The target was a DUF6883 domain-containing protein from an unclassified Nostoc, with the sequence: MSQPRTSRRKAQSSCIQIFLDLDLNNAEELQTILLQAVAIYDAIPGKSNPYGQKYIIDFPVTRADKQAIIQSVWIVRNDENFPRLVTCYVL

The starting binder was a nanobody (VHH), numbered sequentially along its chain like the target: QVKLEESGGGLVQAGGSLRLSCAASGRTDSIISMGWFRQTPGKERELVAAIIWSIGSTHYADSVKGRFTISRDNAKSTVYLQMNSLKPEDTAVYYCAARVGIEGWDYWGPGTQVTVSS

This is the structural model for those sequences.
Amino acid sequence: MSQPRTSRRKAQSSCIQIFLDLDLNNAEELQTILLQAVAIYDAIPGKSNPYGQKYIIDFPVTRADKQAIIQSVWIVRNDENFPRLVTCYVL
Amino acid sequence: QVKLEESGGGLVQAGGSLRLSCAASGRTDSIISMGWFRQTPGKERELVAAIIWSIGSTHYADSVKGRFTISRDNAKSTVYLQMNSLKPEDTAVYYCAARVGIEGWDYWGPGTQVTVSS
């Protein structure tokens, strides 16, 4: 069984700045923001691998006068038809 | 594989209202979101409003918040855009769009003209 290359929890360390910059209170708020992004903004195809196709979505978020540009990375596995979040960052 | 048809456009005085409809047919079970875009000559299409199936939420451009409402018919693959307090700057061709994948908006209607006179 191979492990993920980074050996890190999905989006854990990269998400902290999103919570701080946007004053988010819980993971559900971030999940909602990300699911809306995937349904609204165009994606740029990233690298593919034997398991699937990656996509990058950069999108703005504004909350109560706070603003951030978020980069999110998604994968659609070859045997699936929906995206899975790989990671996200504040740009 | 999805066909979209808009209706309800027309000429209206500033401050008035219009309701746009968009009927989707074909493989509508794959739709992730539907929305309305608008375009004026010389500008790119802009997203006006969207409704997202997976989380049941709506999204609006800042320029229309509080004036426009997107909704859907639970029994049909039809979405509506209620446009209130119309301004001349709302004059545009309005396009219904549907999204079935992550890459972008995949299906588009032919568009309906909305003209708001002062």
């Amino acid at each position: 069984m191979s492990q993920p290359r980074t050996s890190r929890r999905k989006a854990q360390s990269s998400c902290i700045q999103i919570f701080l910059d946007l004053d988010l209170n819980n993971a559900e708020e971030l999940q909602t923001i990300l699911l809306q992004a995937v349904a609204i903004y165009d994606a740029i195809p990233g690298k593919s691998n034997p398991y699937g196709q990656k996509y990058i979505i950069d999108f703005p978020v504004t909350r109560a006068d706070k603003q951030a540009i978020i980069q999110s990375v998604w994968i659609v596995r070859n045997d699936e038809n929906f995206p899975r979040l790989v990671t996200c960052y504040v740009l | 594989q999805v066909k979209l048809e808009e209706s309800g456009g027309g000429l209206v005085q500033a401050g008035g209202s219009l309701r746009l409809s968009c009927a989707a047919s074909g493989r509508t079970d794959s739709i992730i979101s539907m929305g309305w875009f608008r375009q004026t000559p010389g500008k790119e299409r802009e997203l006006v409003a969207a409704i997202i199936w997976s989380i049941g939420s709506t999204h609006y451009a800042d320029s229309v918040k509080g004036r426009f409402t997107i909704s859907r018919d639970n029994a049909k693959s039809t979405v509506y855009l209620q446009m209130n307090s119309l301004k001349p700057e709302d004059t545009a061709v309005y396009y219904c769009a549907a999204r079935v994948g992550i890459e972008g908006w995949d299906y588009w209607g032919p568009g309906t003209q909305v003209t708001v006179s002062s």

All structures and changes in binding were predicted computationally, and none was confirmed by measurement.

The first variant, I52L, altered a binder residue in CDR2 that rested against A39 and I40 of a target helix. It yielded a binder predicted to grip the target far less firmly than the starting sequence, which remained the working design. No reliable pose emerged. Since leucine and isoleucine are isomers, the fit here probably depended on where the side chain branched.

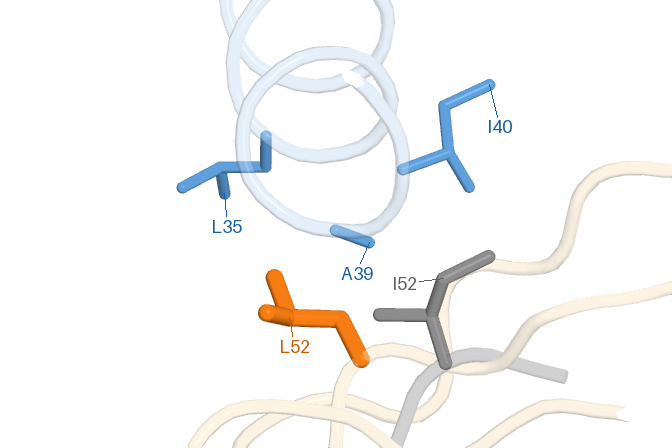
I52L beside target L35, A39 and I40, with the old side chain in gray, the new one in orange and target residues in blue. Throughout, dashed lines are the polar contacts of just the one model drawn; the description keeps to bonds found in a majority of the models.

W105L replaced the CDR3 tryptophan that formed a hydrogen bond with the backbone of target I40. The prediction placed it far below the working design, and it was dropped. The complex could not be modelled with confidence, but leucine has neither the indole NH nor the broad ring, and either loss may have mattered.

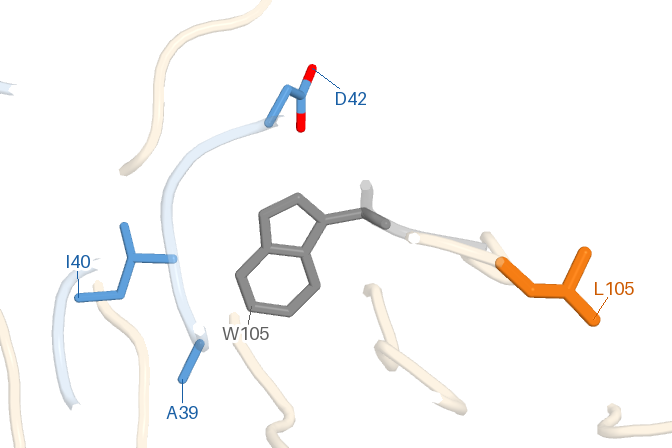
W105L laid onto the earlier design's pose, with target A39, I40 and D42.

In CDR1, S33A removed the hydroxyl of a serine that touched target A39 and hydrogen-bonded to its backbone. The change seemed to diminish predicted affinity sharply, so serine stayed. No dependable binding mode was found. Alanine should fit wherever serine does, which suggests that the hydroxyl helped to hold the starting pose.

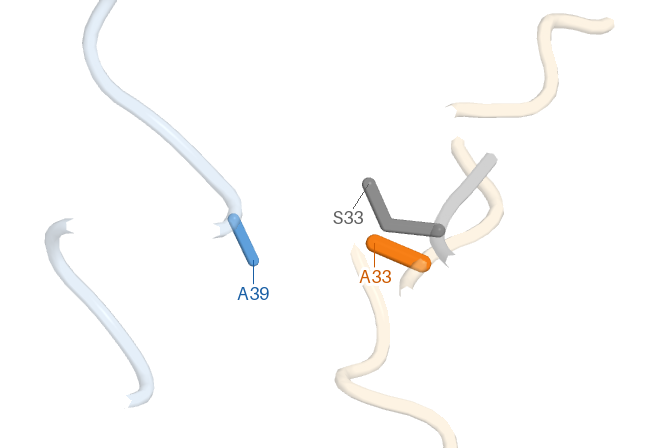
S33A next to target A39.

R99M changed a CDR3 arginine that hydrogen-bonded to the backbone of target V38, I40 and Y41, lay against A39 and formed a salt bridge with D42. Set against the working design, the variant was computed to be a far weaker binder and was discarded. Its placement was uncertain. Methionine is long and flexible but has no charge or donor groups, so it presumably could not satisfy the carbonyls at the end of the helix or the neighbouring carboxylate.

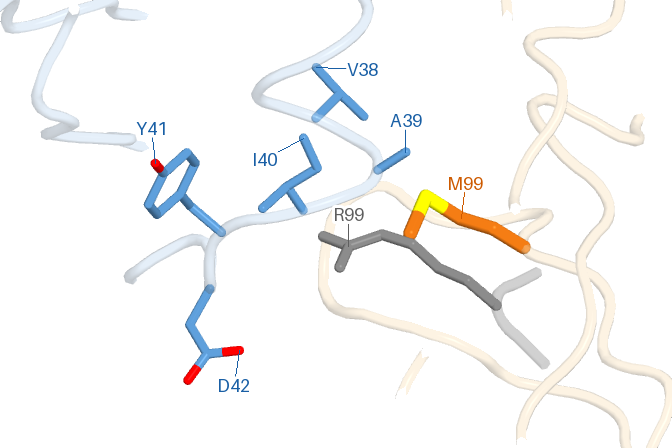
R99M with the target stretch from V38 to D42.

S57G removed a CDR2 side chain at a position hydrogen-bonded to target Q36. For predicted binding the change was roughly neutral, and the working design kept its serine. Glycine made no consistent contact with the target, implying that the bond to Q36 contributed little, as is common for polar contacts that compete with water.

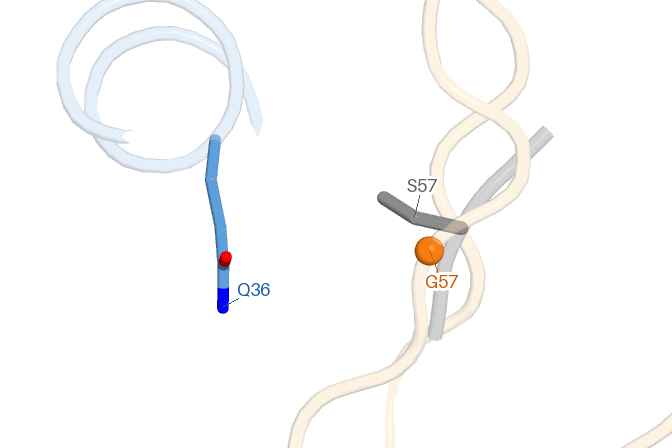
S57G beside target Q36.

W105K put a flexible, positively charged lysine in place of the tryptophan bonded to the backbone of target I40. It left the nanobody a much weaker binder in the model and was not kept. No credible pose was obtained. Lysine can donate hydrogen bonds, so a donor alone was apparently insufficient without the shape or rigidity of the ring.

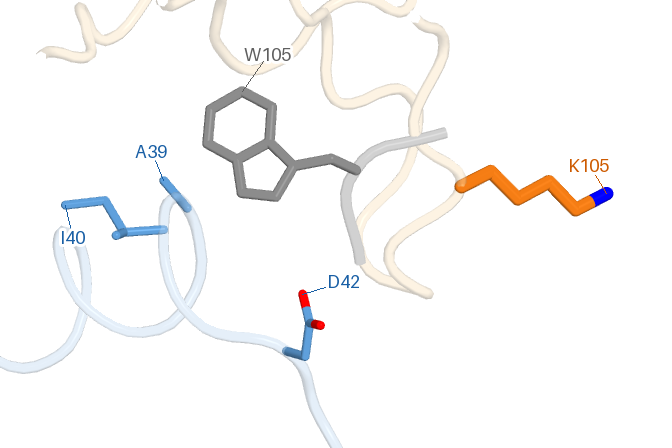
W105K superimposed on the earlier design's pose, near target A39, I40 and D42.

W105R exchanged the same tryptophan, with its bond to target I40, for arginine. The resulting binder was expected to hold the target much less firmly than the working design and was set aside. It too lacked a well-defined pose. With leucine, lysine and arginine all faring badly, the position seemed to need the indole's combination of an uncharged aromatic surface and a fixed donor.

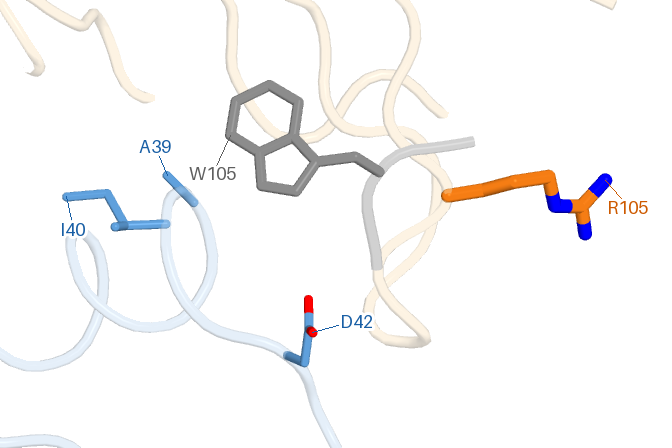
W105R with target A39, I40 and D42.

S57T added a methyl group to the CDR2 serine that bonded to target Q36. Its computed binding fell below that of the working design, which was retained. The variant could not be placed reliably. Because glycine had been tolerated, a lost hydrogen bond was an unlikely cause; branching close to the backbone may instead have crowded the interface or strained the loop.

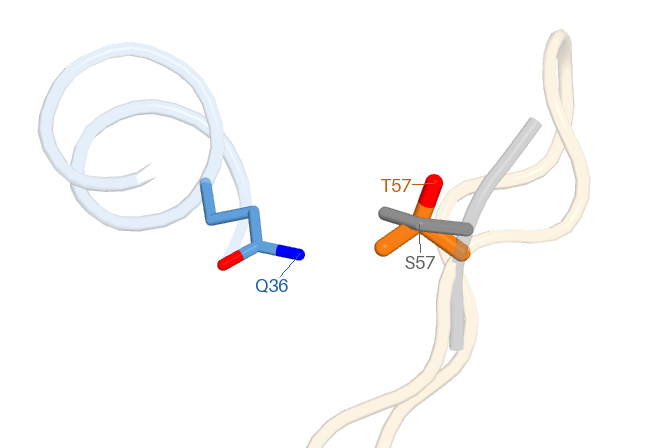
S57T beside target Q36.

S33Q introduced a longer polar side chain where the CDR1 serine touched target A39 and bonded to its backbone. Modelled affinity appeared to drop steeply, and the change was rejected. No convincing complex resulted. Taken with S33A, this suggested that the starting pose required a residue both small and able to form a hydrogen bond, with glutamine reaching too far.

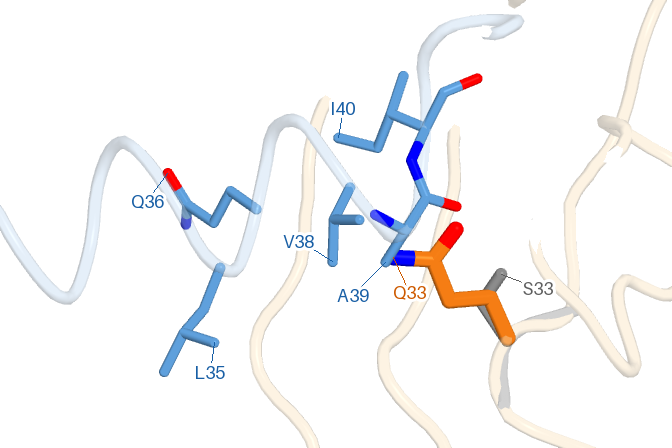
S33Q laid onto the earlier design's pose, with target L35, Q36, V38, A39 and I40.

I102L moved the branch point of a CDR3 side chain that lay against target Y55, I57, W74 and P83. Set against the working design, this variant was a stronger predicted binder, and it became the new working design. L102 contacted target Y55 and formed a backbone-to-backbone hydrogen bond with A43, and the pose shifted. Binder I31 gained a backbone hydrogen bond to target N81, while binder I32 came against target V76 and N81. In exchange, binder S33 lost its bond to target A39, binder I52 its contact with target I40, and binder R99 its packing against target A39. Leucine, unbranched at the beta carbon, may have let the loop settle differently, so the gain probably reflected the rearranged interface as a whole.

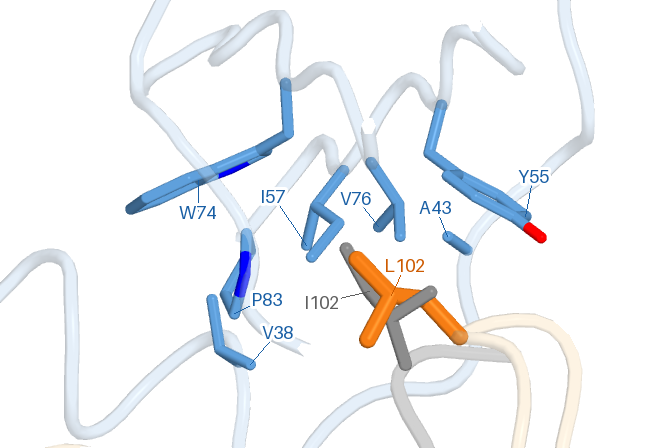
I102L among target V38, A43, Y55, I57, W74, V76 and P83.

On this background, H59Q replaced a CDR2 histidine that leaned on target A39 and I40. The change was predicted to be detrimental to binding, and histidine was kept. Glutamine still reached I40 but touched Q36 instead of A39. A flat, rigid ring may have covered this small nonpolar patch of the helix better than a flexible amide.

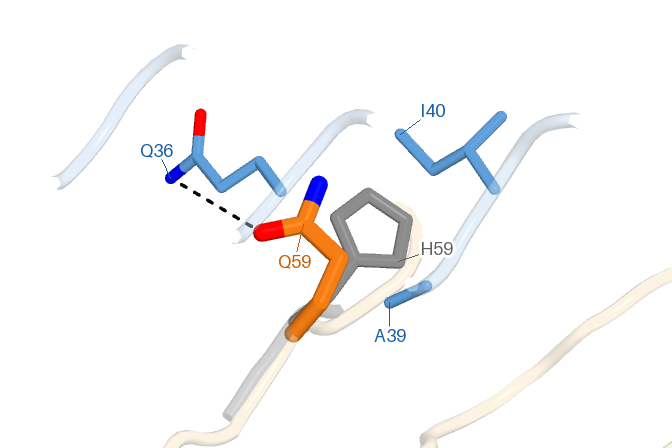
H59Q with target Q36, A39 and I40.

S57Y placed a large aromatic residue at the CDR2 serine, which in the shifted pose touched target L35. It left the nanobody a stronger binder by prediction and joined I102L in the working design. Tyrosine lay across target L35, Q36 and A39, probably burying more of the helix face. Unlike threonine, which had been tried in the earlier pose, it added bulk without branching next to the backbone.

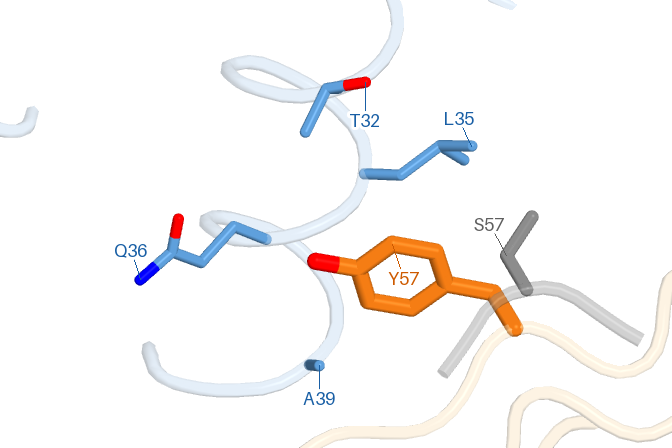
S57Y alongside target T32, L35, Q36 and A39.

L102Y enlarged the CDR3 leucine, which now contacted target Y55 and W74 and retained its backbone bond with A43. This yielded a binder modelled as gripping far less firmly than the working design, so leucine remained. No trustworthy pose was found. The ring may have been too large or rigid for the site, or its hydroxyl costly to bury.

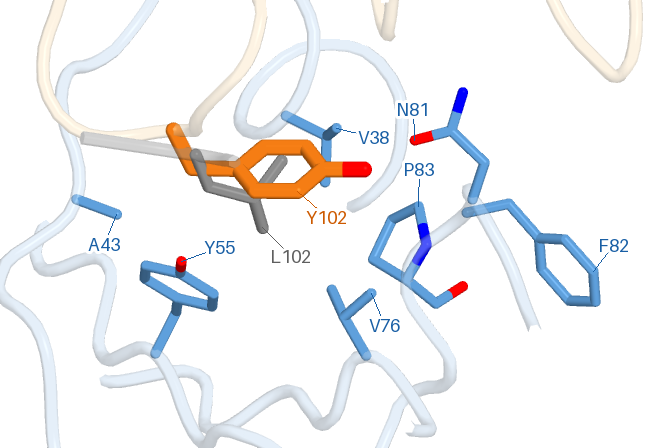
L102Y among target V38, A43, Y55, V76, N81, F82 and P83.

I32L altered the CDR1 isoleucine that sat against V76 on a target strand and N81 in a target loop. The calculation placed it below the working design, and it was not carried forward. Leucine kept those partners and also reached target F82 and P83, but binder Y57 lost contact with target A39. The wider local contact may have come at the cost of a poorer seat on the helix.

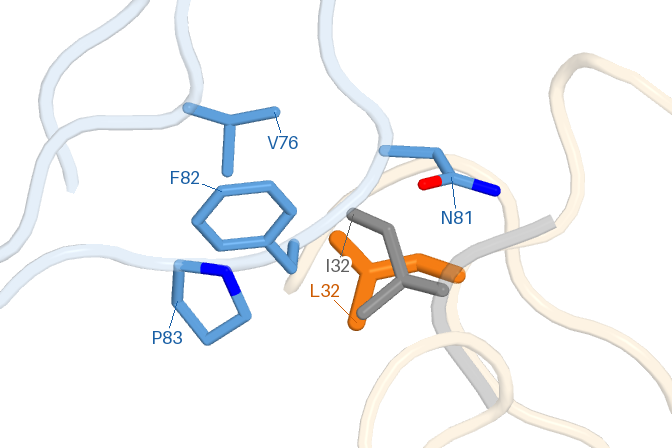
I32L with target V76, N81, F82 and P83.

Y57H substituted a smaller, more polar ring for the CDR2 tyrosine spanning target L35, Q36 and A39. It seemed to lower the computed affinity, and tyrosine stayed. Histidine touched only L35, and binder D29 lost its backbone hydrogen bond to target N81. Like serine, histidine apparently lacked the reach to cover the helix face.

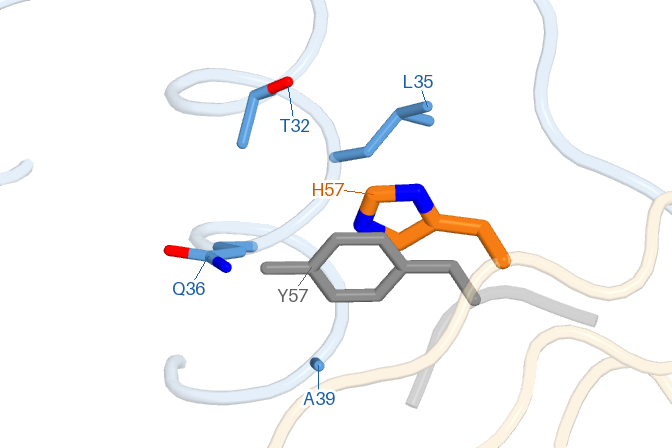
Y57H alongside target T32, L35, Q36 and A39.

D29S removed the charge from the CDR1 residue that made a backbone hydrogen bond to target N81. The variant was predicted to be about equivalent to the working design, which kept aspartate. Serine preserved the bond, as would be expected of a main-chain contact. Binder Y57 again lost its contact with target A39, suggesting that this loss alone did not explain the result for I32L.

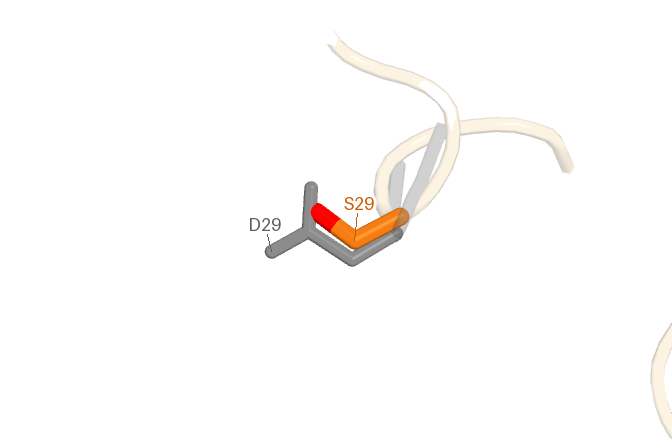
D29S, with no target residue close enough to be drawn.

L102F put phenylalanine in place of the CDR3 leucine that touched target Y55 and W74 and bonded to the backbone of A43. For modelled binding the change was strongly detrimental, and it was discarded. The binding mode was left unresolved. As phenylalanine lacks the hydroxyl of tyrosine, the bulk or shape of the ring became the likelier explanation for both results.

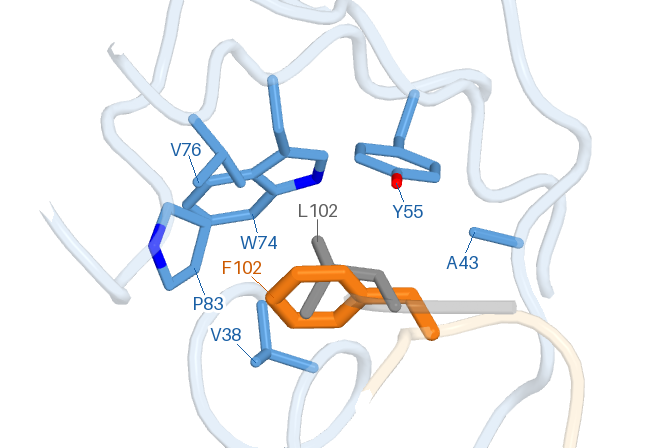
L102F among target V38, A43, Y55, W74, V76 and P83.

The best design overall was S57Y+I102L, predicted to bind far better than the starting nanobody, with an interface modelled at moderate confidence. Its sequence was: QVKLEESGGGLVQAGGSLRLSCAASGRTDSIISMGWFRQTPGKERELVAAIIWSIGYTHYADSVKGRFTISRDNAKSTVYLQMNSLKPEDTAVYYCAARVGLEGWDYWGPGTQVTVSS

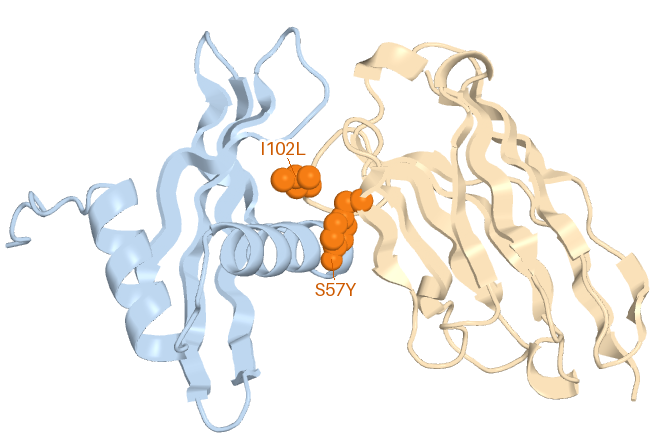
The whole final complex, with the target in pale blue, the binder in pale orange and the side chains changed by S57Y+I102L as orange spheres.

The predictions favored a binder that covered the target helix from L35 to I40 while reaching the strand residues Y55, W74 and V76. In CDR3, they favored leucine at 102, against target Y55 and W74 with its backbone bonded to A43, and arginine at 99, engaging target D42 and the backbone of V38. In CDR2, the helix was best served by a broad tyrosine ring at 57 and histidine at 59. Isoleucine was preferred to leucine at binder positions 32 and 52, the reverse of 102, so hydrophobic shape had to be matched site by site. Backbone bonds from CDR1 to target N81 extended the interface, and position 29 accepted either aspartate or serine.

The predictions disfavored aromatic rings at binder position 102, methionine in place of the charged donor at 99, glutamine at 59, and threonine or histidine at 57. They also favored keeping the binder's small hydroxyl at S33 and indole at W105, although both were varied only before the pose shifted and neither was among the final contacts.